The binder studied here, a nanobody, covered a stretch of β-strands and adjoining loops on a META domain-containing protein from Lutimonas. This surface combined small glycine and alanine residues with aromatic, polar and charged side chains. Every structure and binding outcome described here came from computation, and none from experiment.

Target sequence: MKYLLFVLTLALTTMNPDKEGSELMKEWKVIKIKGVEKLSSSPTIEFQKEDSKAGGFAGCNNYFSTYKLSGNTLSFGNTGSTRKMCPDMSVENAFLNLLPRIARYEIVKKELYLYDQTDEILITAISQ

Starting nanobody sequence: EVQLVESGGGLVQAGGSLRLSCVASGITLSKFLTAWYRQPPGNERDWVATIRKEIPDYADSVKGRFTVSRDNAKNTLYLQMNSLEPEDTATYYCWDFNKDIWGQGTLVTVSS

Predicted starting complex, target first:
Amino acid sequence: MKYLLFVLTLALTTMNPDKEGSELMKEWKVIKIKGVEKLSSSPTIEFQKEDSKAGGFAGCNNYFSTYKLSGNTLSFGNTGSTRKMCPDMSVENAFLNLLPRIARYEIVKKELYLYDQTDEILITAISQ
Amino acid sequence: EVQLVESGGGLVQAGGSLRLSCVASGITLSKFLTAWYRQPPGNERDWVATIRKEIPDYADSVKGRFTVSRDNAKNTLYLQMNSLEPEDTATYYCWDFNKDIWGQGTLVTVSS
């Protein structure tokens, strides 16, 4: 009488907290902003995994925010900035106005795409 | 255990200078963003200066008079304040973005 060997394949989801969003945890240089034909300055976005902080250069001022990340869902919290005035504020205003609309991201090679809830591309950036 | 401690405030005559220090303990000051803010008596906290990835930036009211710097070996943020004016009178705070923490502040009083 042969006994059946049960092969219990545990799906070992290794709990690797560094894997979720790890490709996002870089500095990104913005190359396209919805509604802006020419970037006179290049905003940056850096994501910090510790404490879920994000920020960078907005075009004139430094900005700082928080984020929530789940899979490819990404949202920004309240955003603060420094209060300097530059001759051209248009890039910064456009960039900062779009942050609250971001709802998800996608990375393809070295390019970061930031989408709203309707899958419209709001911001395109490249890794540095 | 995690704290920022400002020092170097005091009473100074207009046109004088002060150097403020902010020493971090229990954390390493953020390479990303650290800043000086000030709160004039009875007013809101205003941005003064930021250092982001070794690049300083200043509020218009202090540009050319104030210099922010960081000594990573001492885990210390500095604010050199020259040509002080009575409107610079405030409690000065340092702030670390990553931990979102503030120091207790150091009072600067600039007399006429």

Residues were numbered sequentially along each chain, without an antibody numbering scheme. Each trial was compared with the working design, the best obtained up to that point, and all edits refer to the binder.

## Trial 1: F97E

The F97E variant was predicted to bind far worse and was discarded. In CDR3, F97 had rested against the target's K53, A54 and F64, whereas the glutamate variant could not be placed reliably. A carboxylate was probably a poor substitute for a ring on this largely nonpolar patch.

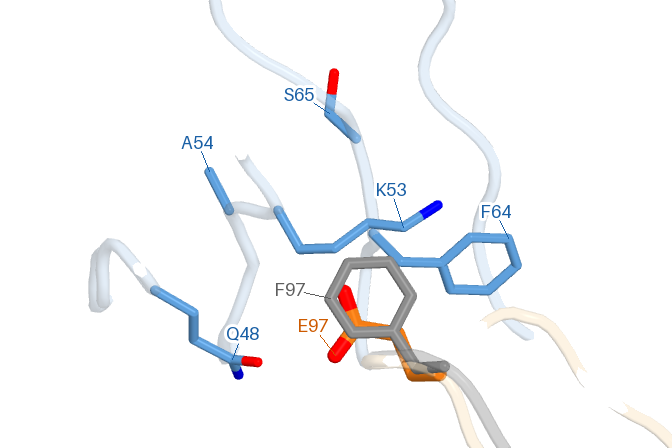
F97E is shown near target K53, A54 and F64, with the old side chain gray, the new one orange and target residues blue. Here and below, any dashes link polar atoms that lie close in one sampled model; the description keeps to bonds found in a majority of the models.

## Trial 2: K53N

The K53N variant engaged the target more strongly in the model and became the working design. The CDR2 lysine had formed salt bridges with target E27 and E46; asparagine instead hydrogen-bonded to E46. Elsewhere in the binder, F32 gained contact with target Q48, and R52 lost its salt bridge to target E27. The shorter side chain may have let the loops settle more favorably, despite the lost charge pairs.

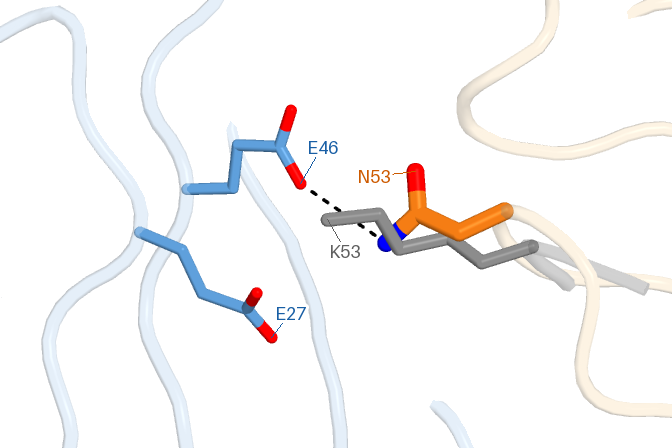
K53N is shown with target E27 and E46.

## Trial 3: D100E

Predicted binding with D100E worsened sharply, so aspartate stayed. D100 in CDR3 had only grazed target K53, while the longer glutamate lay against it and formed a salt bridge. Binder L33 also drew closer to target N62. These apparent gains did not explain the loss.

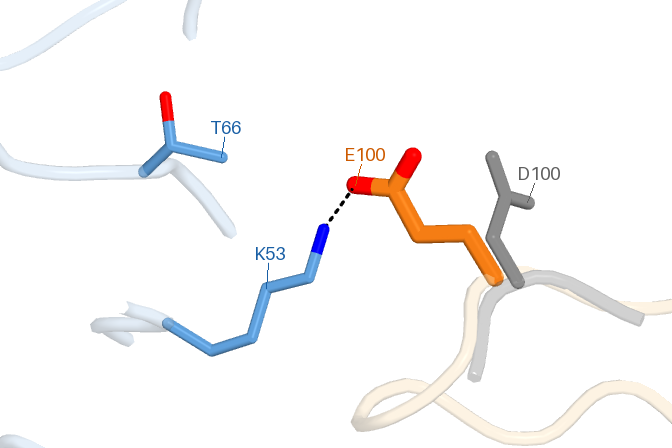
D100E is shown with target K53 and T66.

## Trial 4: L33E

The L33E variant was expected to bind far worse and was dropped. L33 in CDR1 had made only light contact with target N62 and F64, yet its replacement left no dependable model of the complex. Partly burying a charge beside an aromatic ring may have been costly.

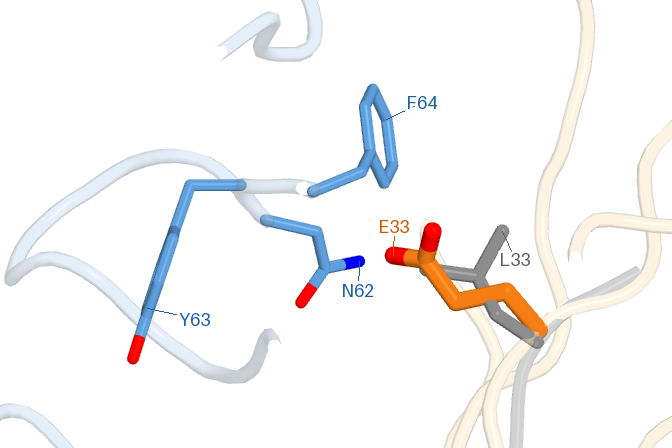
L33E, laid onto the earlier design's pose, is shown with target N62, Y63 and F64.

## Trial 5: N53K/F97W

The N53K/F97W variant engaged the target less strongly in the model and was not kept. The restored lysine exchanged its predecessor's hydrogen bond for salt bridges with target E27 and E46. Tryptophan retained the contacts of F97 and also reached target Q48 and G55, while binder L33 met target N62 more closely. Because the pair undid the gain-producing edit of trial 2, tryptophan could not be judged separately.

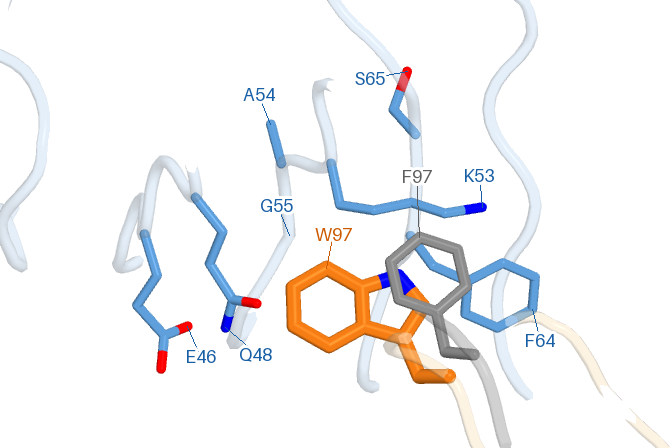
F97W is shown with target Q48, K53, A54, G55 and F64.

## Trial 6: R52K

Computed binding with R52K deteriorated greatly, and arginine was retained. R52 in CDR2 had lain along target G56, F57 and N62 and hydrogen-bonded to N62; with lysine, the binder's position was uncertain. Since the charge was unchanged, arginine's reach and flat, hydrogen-bonding guanidinium group were probably what mattered.

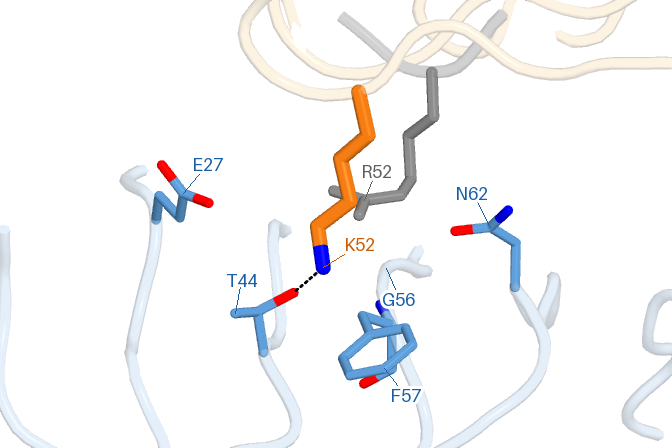
R52K is shown with target G56, F57 and N62.

## Trial 7: F32Y/L33G

The F32Y/L33G variant was predicted to bind far worse and was rejected. F32 in CDR1 had covered target E46, Q48, A54 and G55, with L33 just reaching target N62 and F64. No credible binding arrangement emerged for the variant. The added hydroxyl may have crowded the site, or glycine may have loosened the loop.

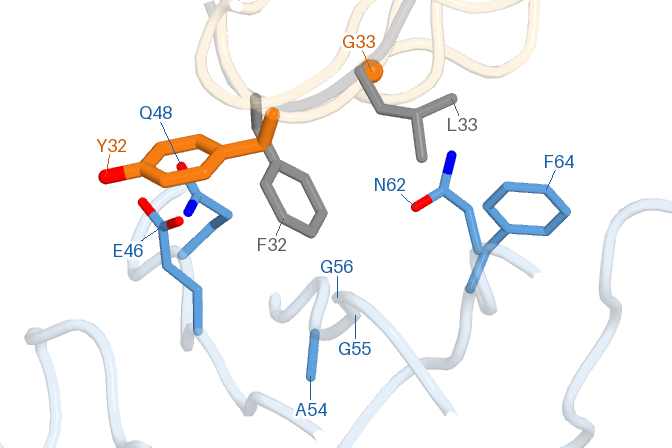
F32Y/L33G, laid onto the earlier design's pose, is shown with target E46, Q48, G55 and F64.

## Trial 8: L33I/T34V

The L33I/T34V variant engaged the target far more strongly in the model, and both edits were carried forward. I33 brushed target Y63 and F64, where leucine had brushed N62 and F64, and neither residue at binder position 34 made steady contact. So small a shift did not explain the gain. Together, the hydrophobic, β-branched residues may have steadied the end of CDR1.

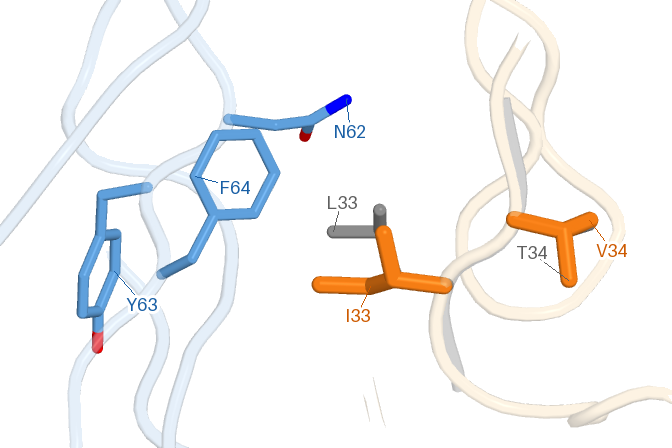
L33I/T34V is shown with target N62, Y63 and F64.

## Trial 9: R52F/W95F

Predicted binding with R52F/W95F fell steeply, and neither edit was kept. R52 had spanned target G56, F57 and N62, and W95 in CDR3 had pressed against target F64. The variant could not be positioned with confidence. Phenylalanine could not supply arginine's hydrogen bond and offered less surface than tryptophan, so either edit might have contributed.

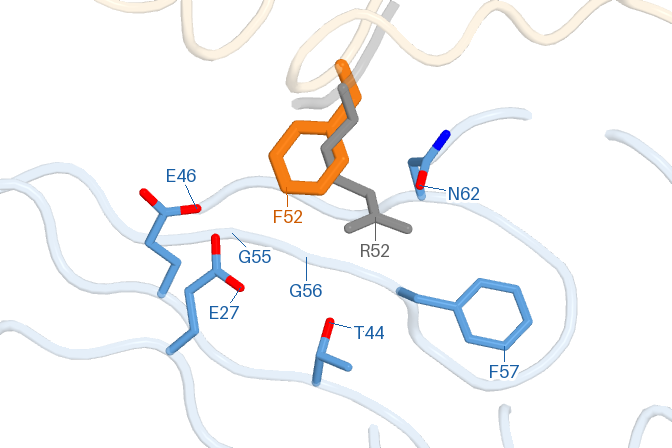
R52F is shown with target G56, F57 and N62.

## Trial 10: F32W/N53P

The F32W/N53P variant was expected to bind far worse and was set aside. No reliable complex replaced the one in which F32 had covered the strands around target G55 and N53 had hydrogen-bonded to target E46. Tryptophan may have been too bulky, while proline lacked a hydrogen-bond donor and could have distorted CDR2.

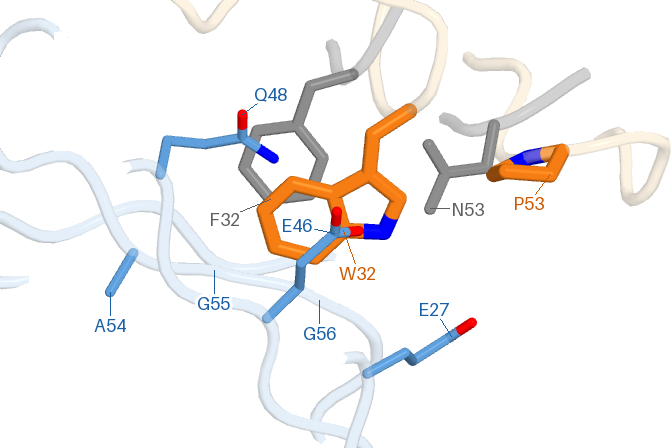
F32W/N53P is shown with target E46, Q48, A54 and G55.

## Trial 11: F97Q/K99R

The F97Q/K99R variant engaged the target far less strongly in the model and was discarded. F97 had by then contacted target K53, A54, F64 and S65; glutamine retained K53 and F64 and hydrogen-bonded to the A54 backbone. Also in CDR3, the K99 salt bridge with target D51 dwindled to a glancing contact with arginine. The new hydrogen bond apparently did not compensate for the lost ring and charge pair.

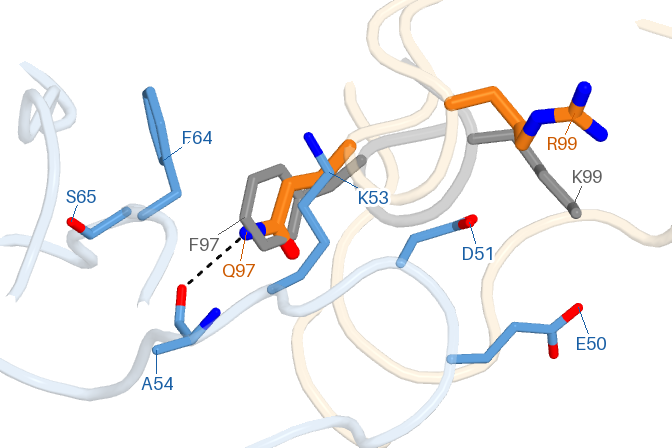
F97Q/K99R is shown with target D51, K53, A54 and F64.

## Trial 12: N98S/K99R

Computed binding with N98S/K99R worsened, leaving the working design unchanged. N98 in CDR3 had skimmed target Q48, D51 and K53, and serine similarly skimmed E50, D51 and K53. R99 again lacked the salt bridge to target D51, although binder R52 regained one to target E27. With K99R common to both trials, the milder loss here suggested that F97Q had contributed in trial 11.

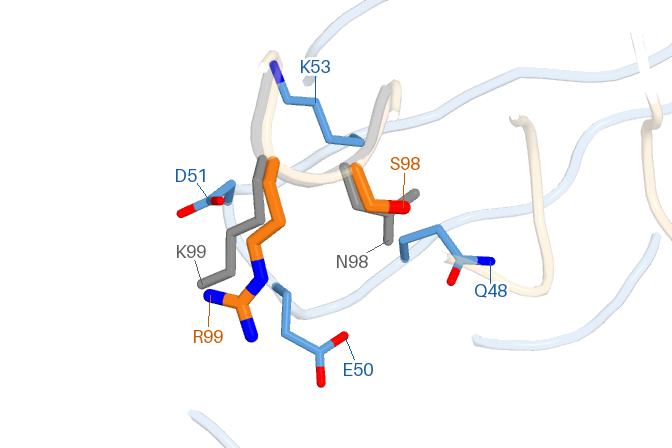
N98S/K99R is shown with target Q48, E50, D51 and K53.

## Trial 13: T50S/N53D

The T50S/N53D variant was predicted to bind far worse and was dropped. T50 in CDR2 had lightly touched target N62 and T82, and N53 had hydrogen-bonded to target E46. The variant's placement was uncertain. Repulsion between aspartate and target E27 and E46 was a plausible cause, though an effect of serine could not be excluded.

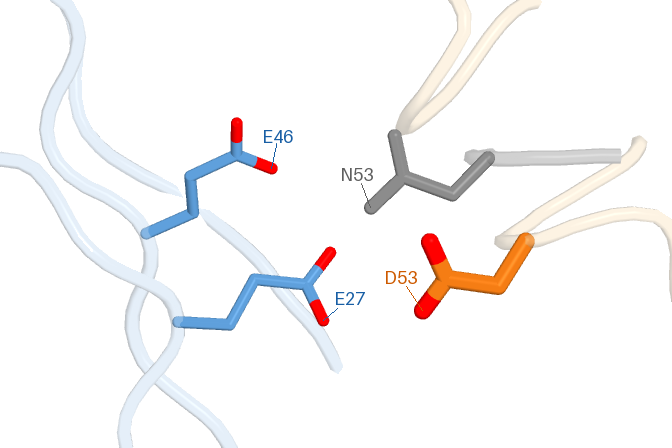
N53D is shown with target E27 and E46.

## Trial 14: K31P/N98V

The K31P/N98V variant engaged the target more strongly in the model and became the working design. Position 31 in CDR1 made no steady contact before or after, whereas V98 settled against target Q48 and E50, replacing asparagine's faint contacts. Binder framework residue D60 came to rest against target K84 and hydrogen-bonded to the M85 backbone, and binder D100 formed a salt bridge with target K53. Meanwhile, binder F32 lost target A54, and binder K99 lost its salt bridge to target D51. Closer packing by valine, stiffening by proline, or both may have helped.

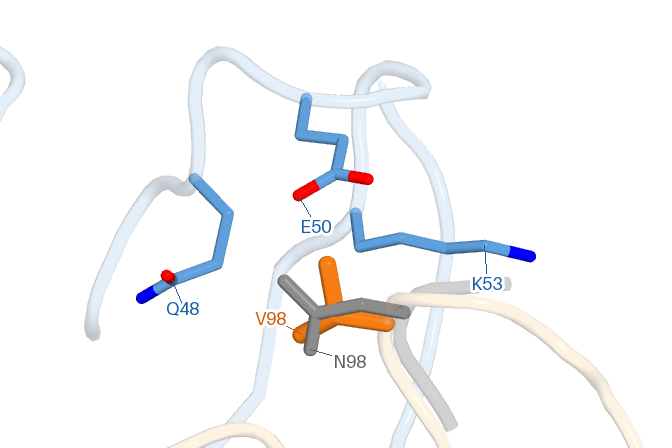
N98V is shown with target Q48, E50 and K53.

## Trial 15: V98D

Predicted binding with V98D worsened greatly, so valine remained. It had nestled against target Q48 and E50, whereas aspartate yielded no trustworthy complex. The edit probably sacrificed that packing while placing a negative charge beside the acidic loop carrying target E50 and D51.

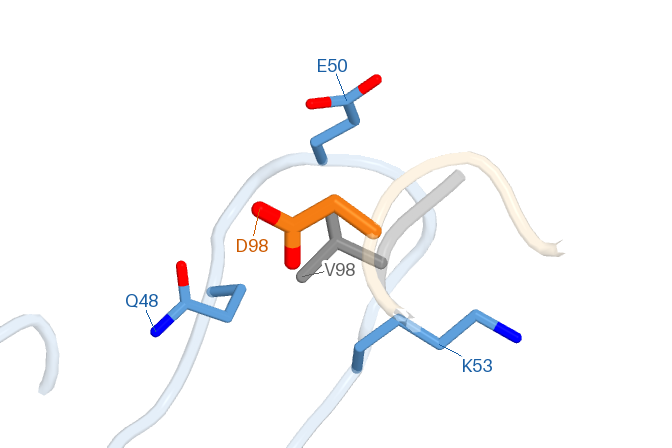
V98D, laid onto the earlier design's pose, is shown with target Q48, E50 and K53.

## Trial 16: N53K/D57K

The N53K/D57K variant was expected to bind far worse and was rejected. N53 had hydrogen-bonded to target E46, and D57 in CDR2 had lain against target K84 in a salt bridge. The variant could not be located reliably on the target. Lysine at position 53 had allowed a defined complex earlier, so repulsion between the new K57 and target K84 was the likelier cause.

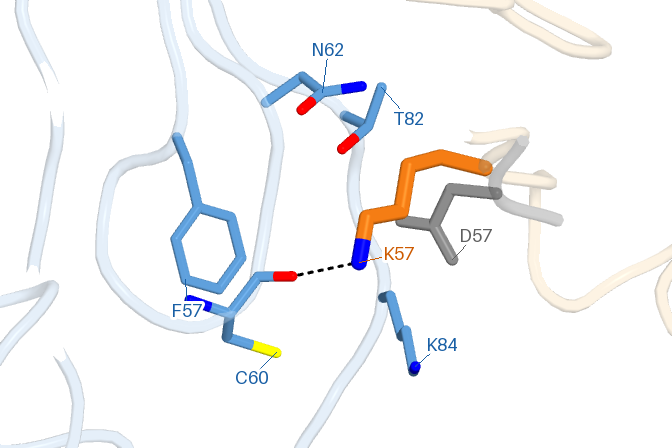
D57K is shown with target N62, T82 and K84.

## Trial 17: R52N

The R52N variant engaged the target far less strongly in the model and was not kept. Asparagine only grazed target G56, F57 and N62, where arginine had fitted closely, and the hydrogen bond to N62 disappeared. As with lysine, the result pointed to a need for arginine's length and head group.

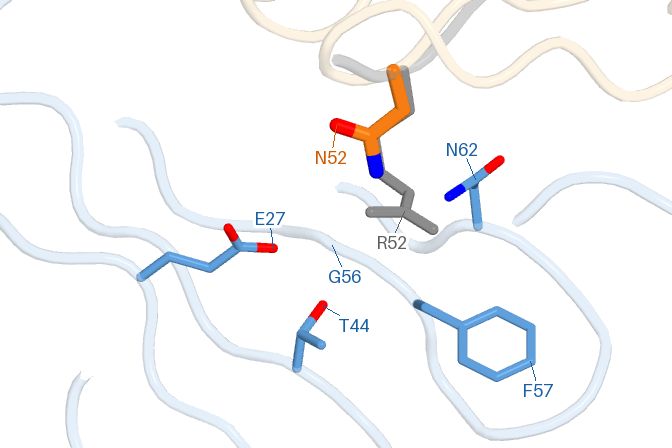
R52N is shown with target G56, F57 and N62.

## The final design

The best design came from trial 14, carried K31P/L33I/T34V/K53N/N98V, and was predicted to bind far better than the starting nanobody, with a confidently modelled interface.

Final sequence: EVQLVESGGGLVQAGGSLRLSCVASGITLSPFIVAWYRQPPGNERDWVATIRNEIPDYADSVKGRFTVSRDNAKNTLYLQMNSLEPEDTATYYCWDFVKDIWGQGTLVTVSS

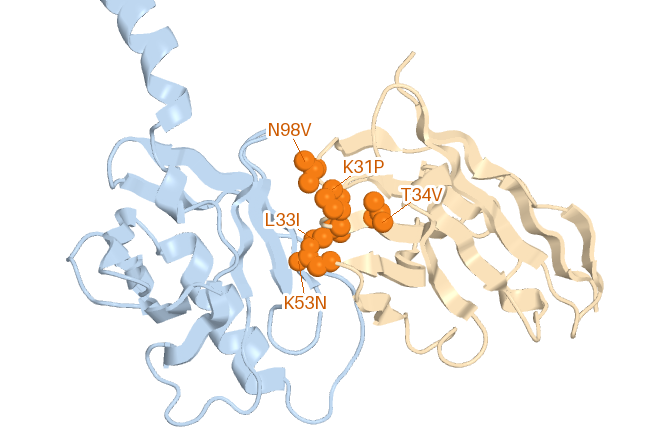
The final complex is shown with the target pale blue, the binder pale orange and the changed side chains as orange spheres.

The predictions favored aromatic binder residues over the target's strands: F32 on E46, Q48 and G55, F97 on K53, A54 and F64, and W95 on F64. They favored arginine at binder position 52, along target G56, F57 and N62, and neutral asparagine at 53, hydrogen-bonded to target E46. Binder D57, K99 and D100 supplied complementary charges to target K84, E50 and K53, respectively. In the framework, W47 met target T82 and R83, and D60 met K84 and M85, although neither position was varied. Hydrophobic I33 with V34, and V98 with P31, were favored as pairs.

The predictions disfavored acidic residues at binder positions 33, 97 and 98, lengthening D100 to glutamate, and every tested replacement of R52. Less certainly, because they came with other edits, they also argued against a larger ring at 32, aspartate or proline at 53, lysine at 57 and arginine at 99.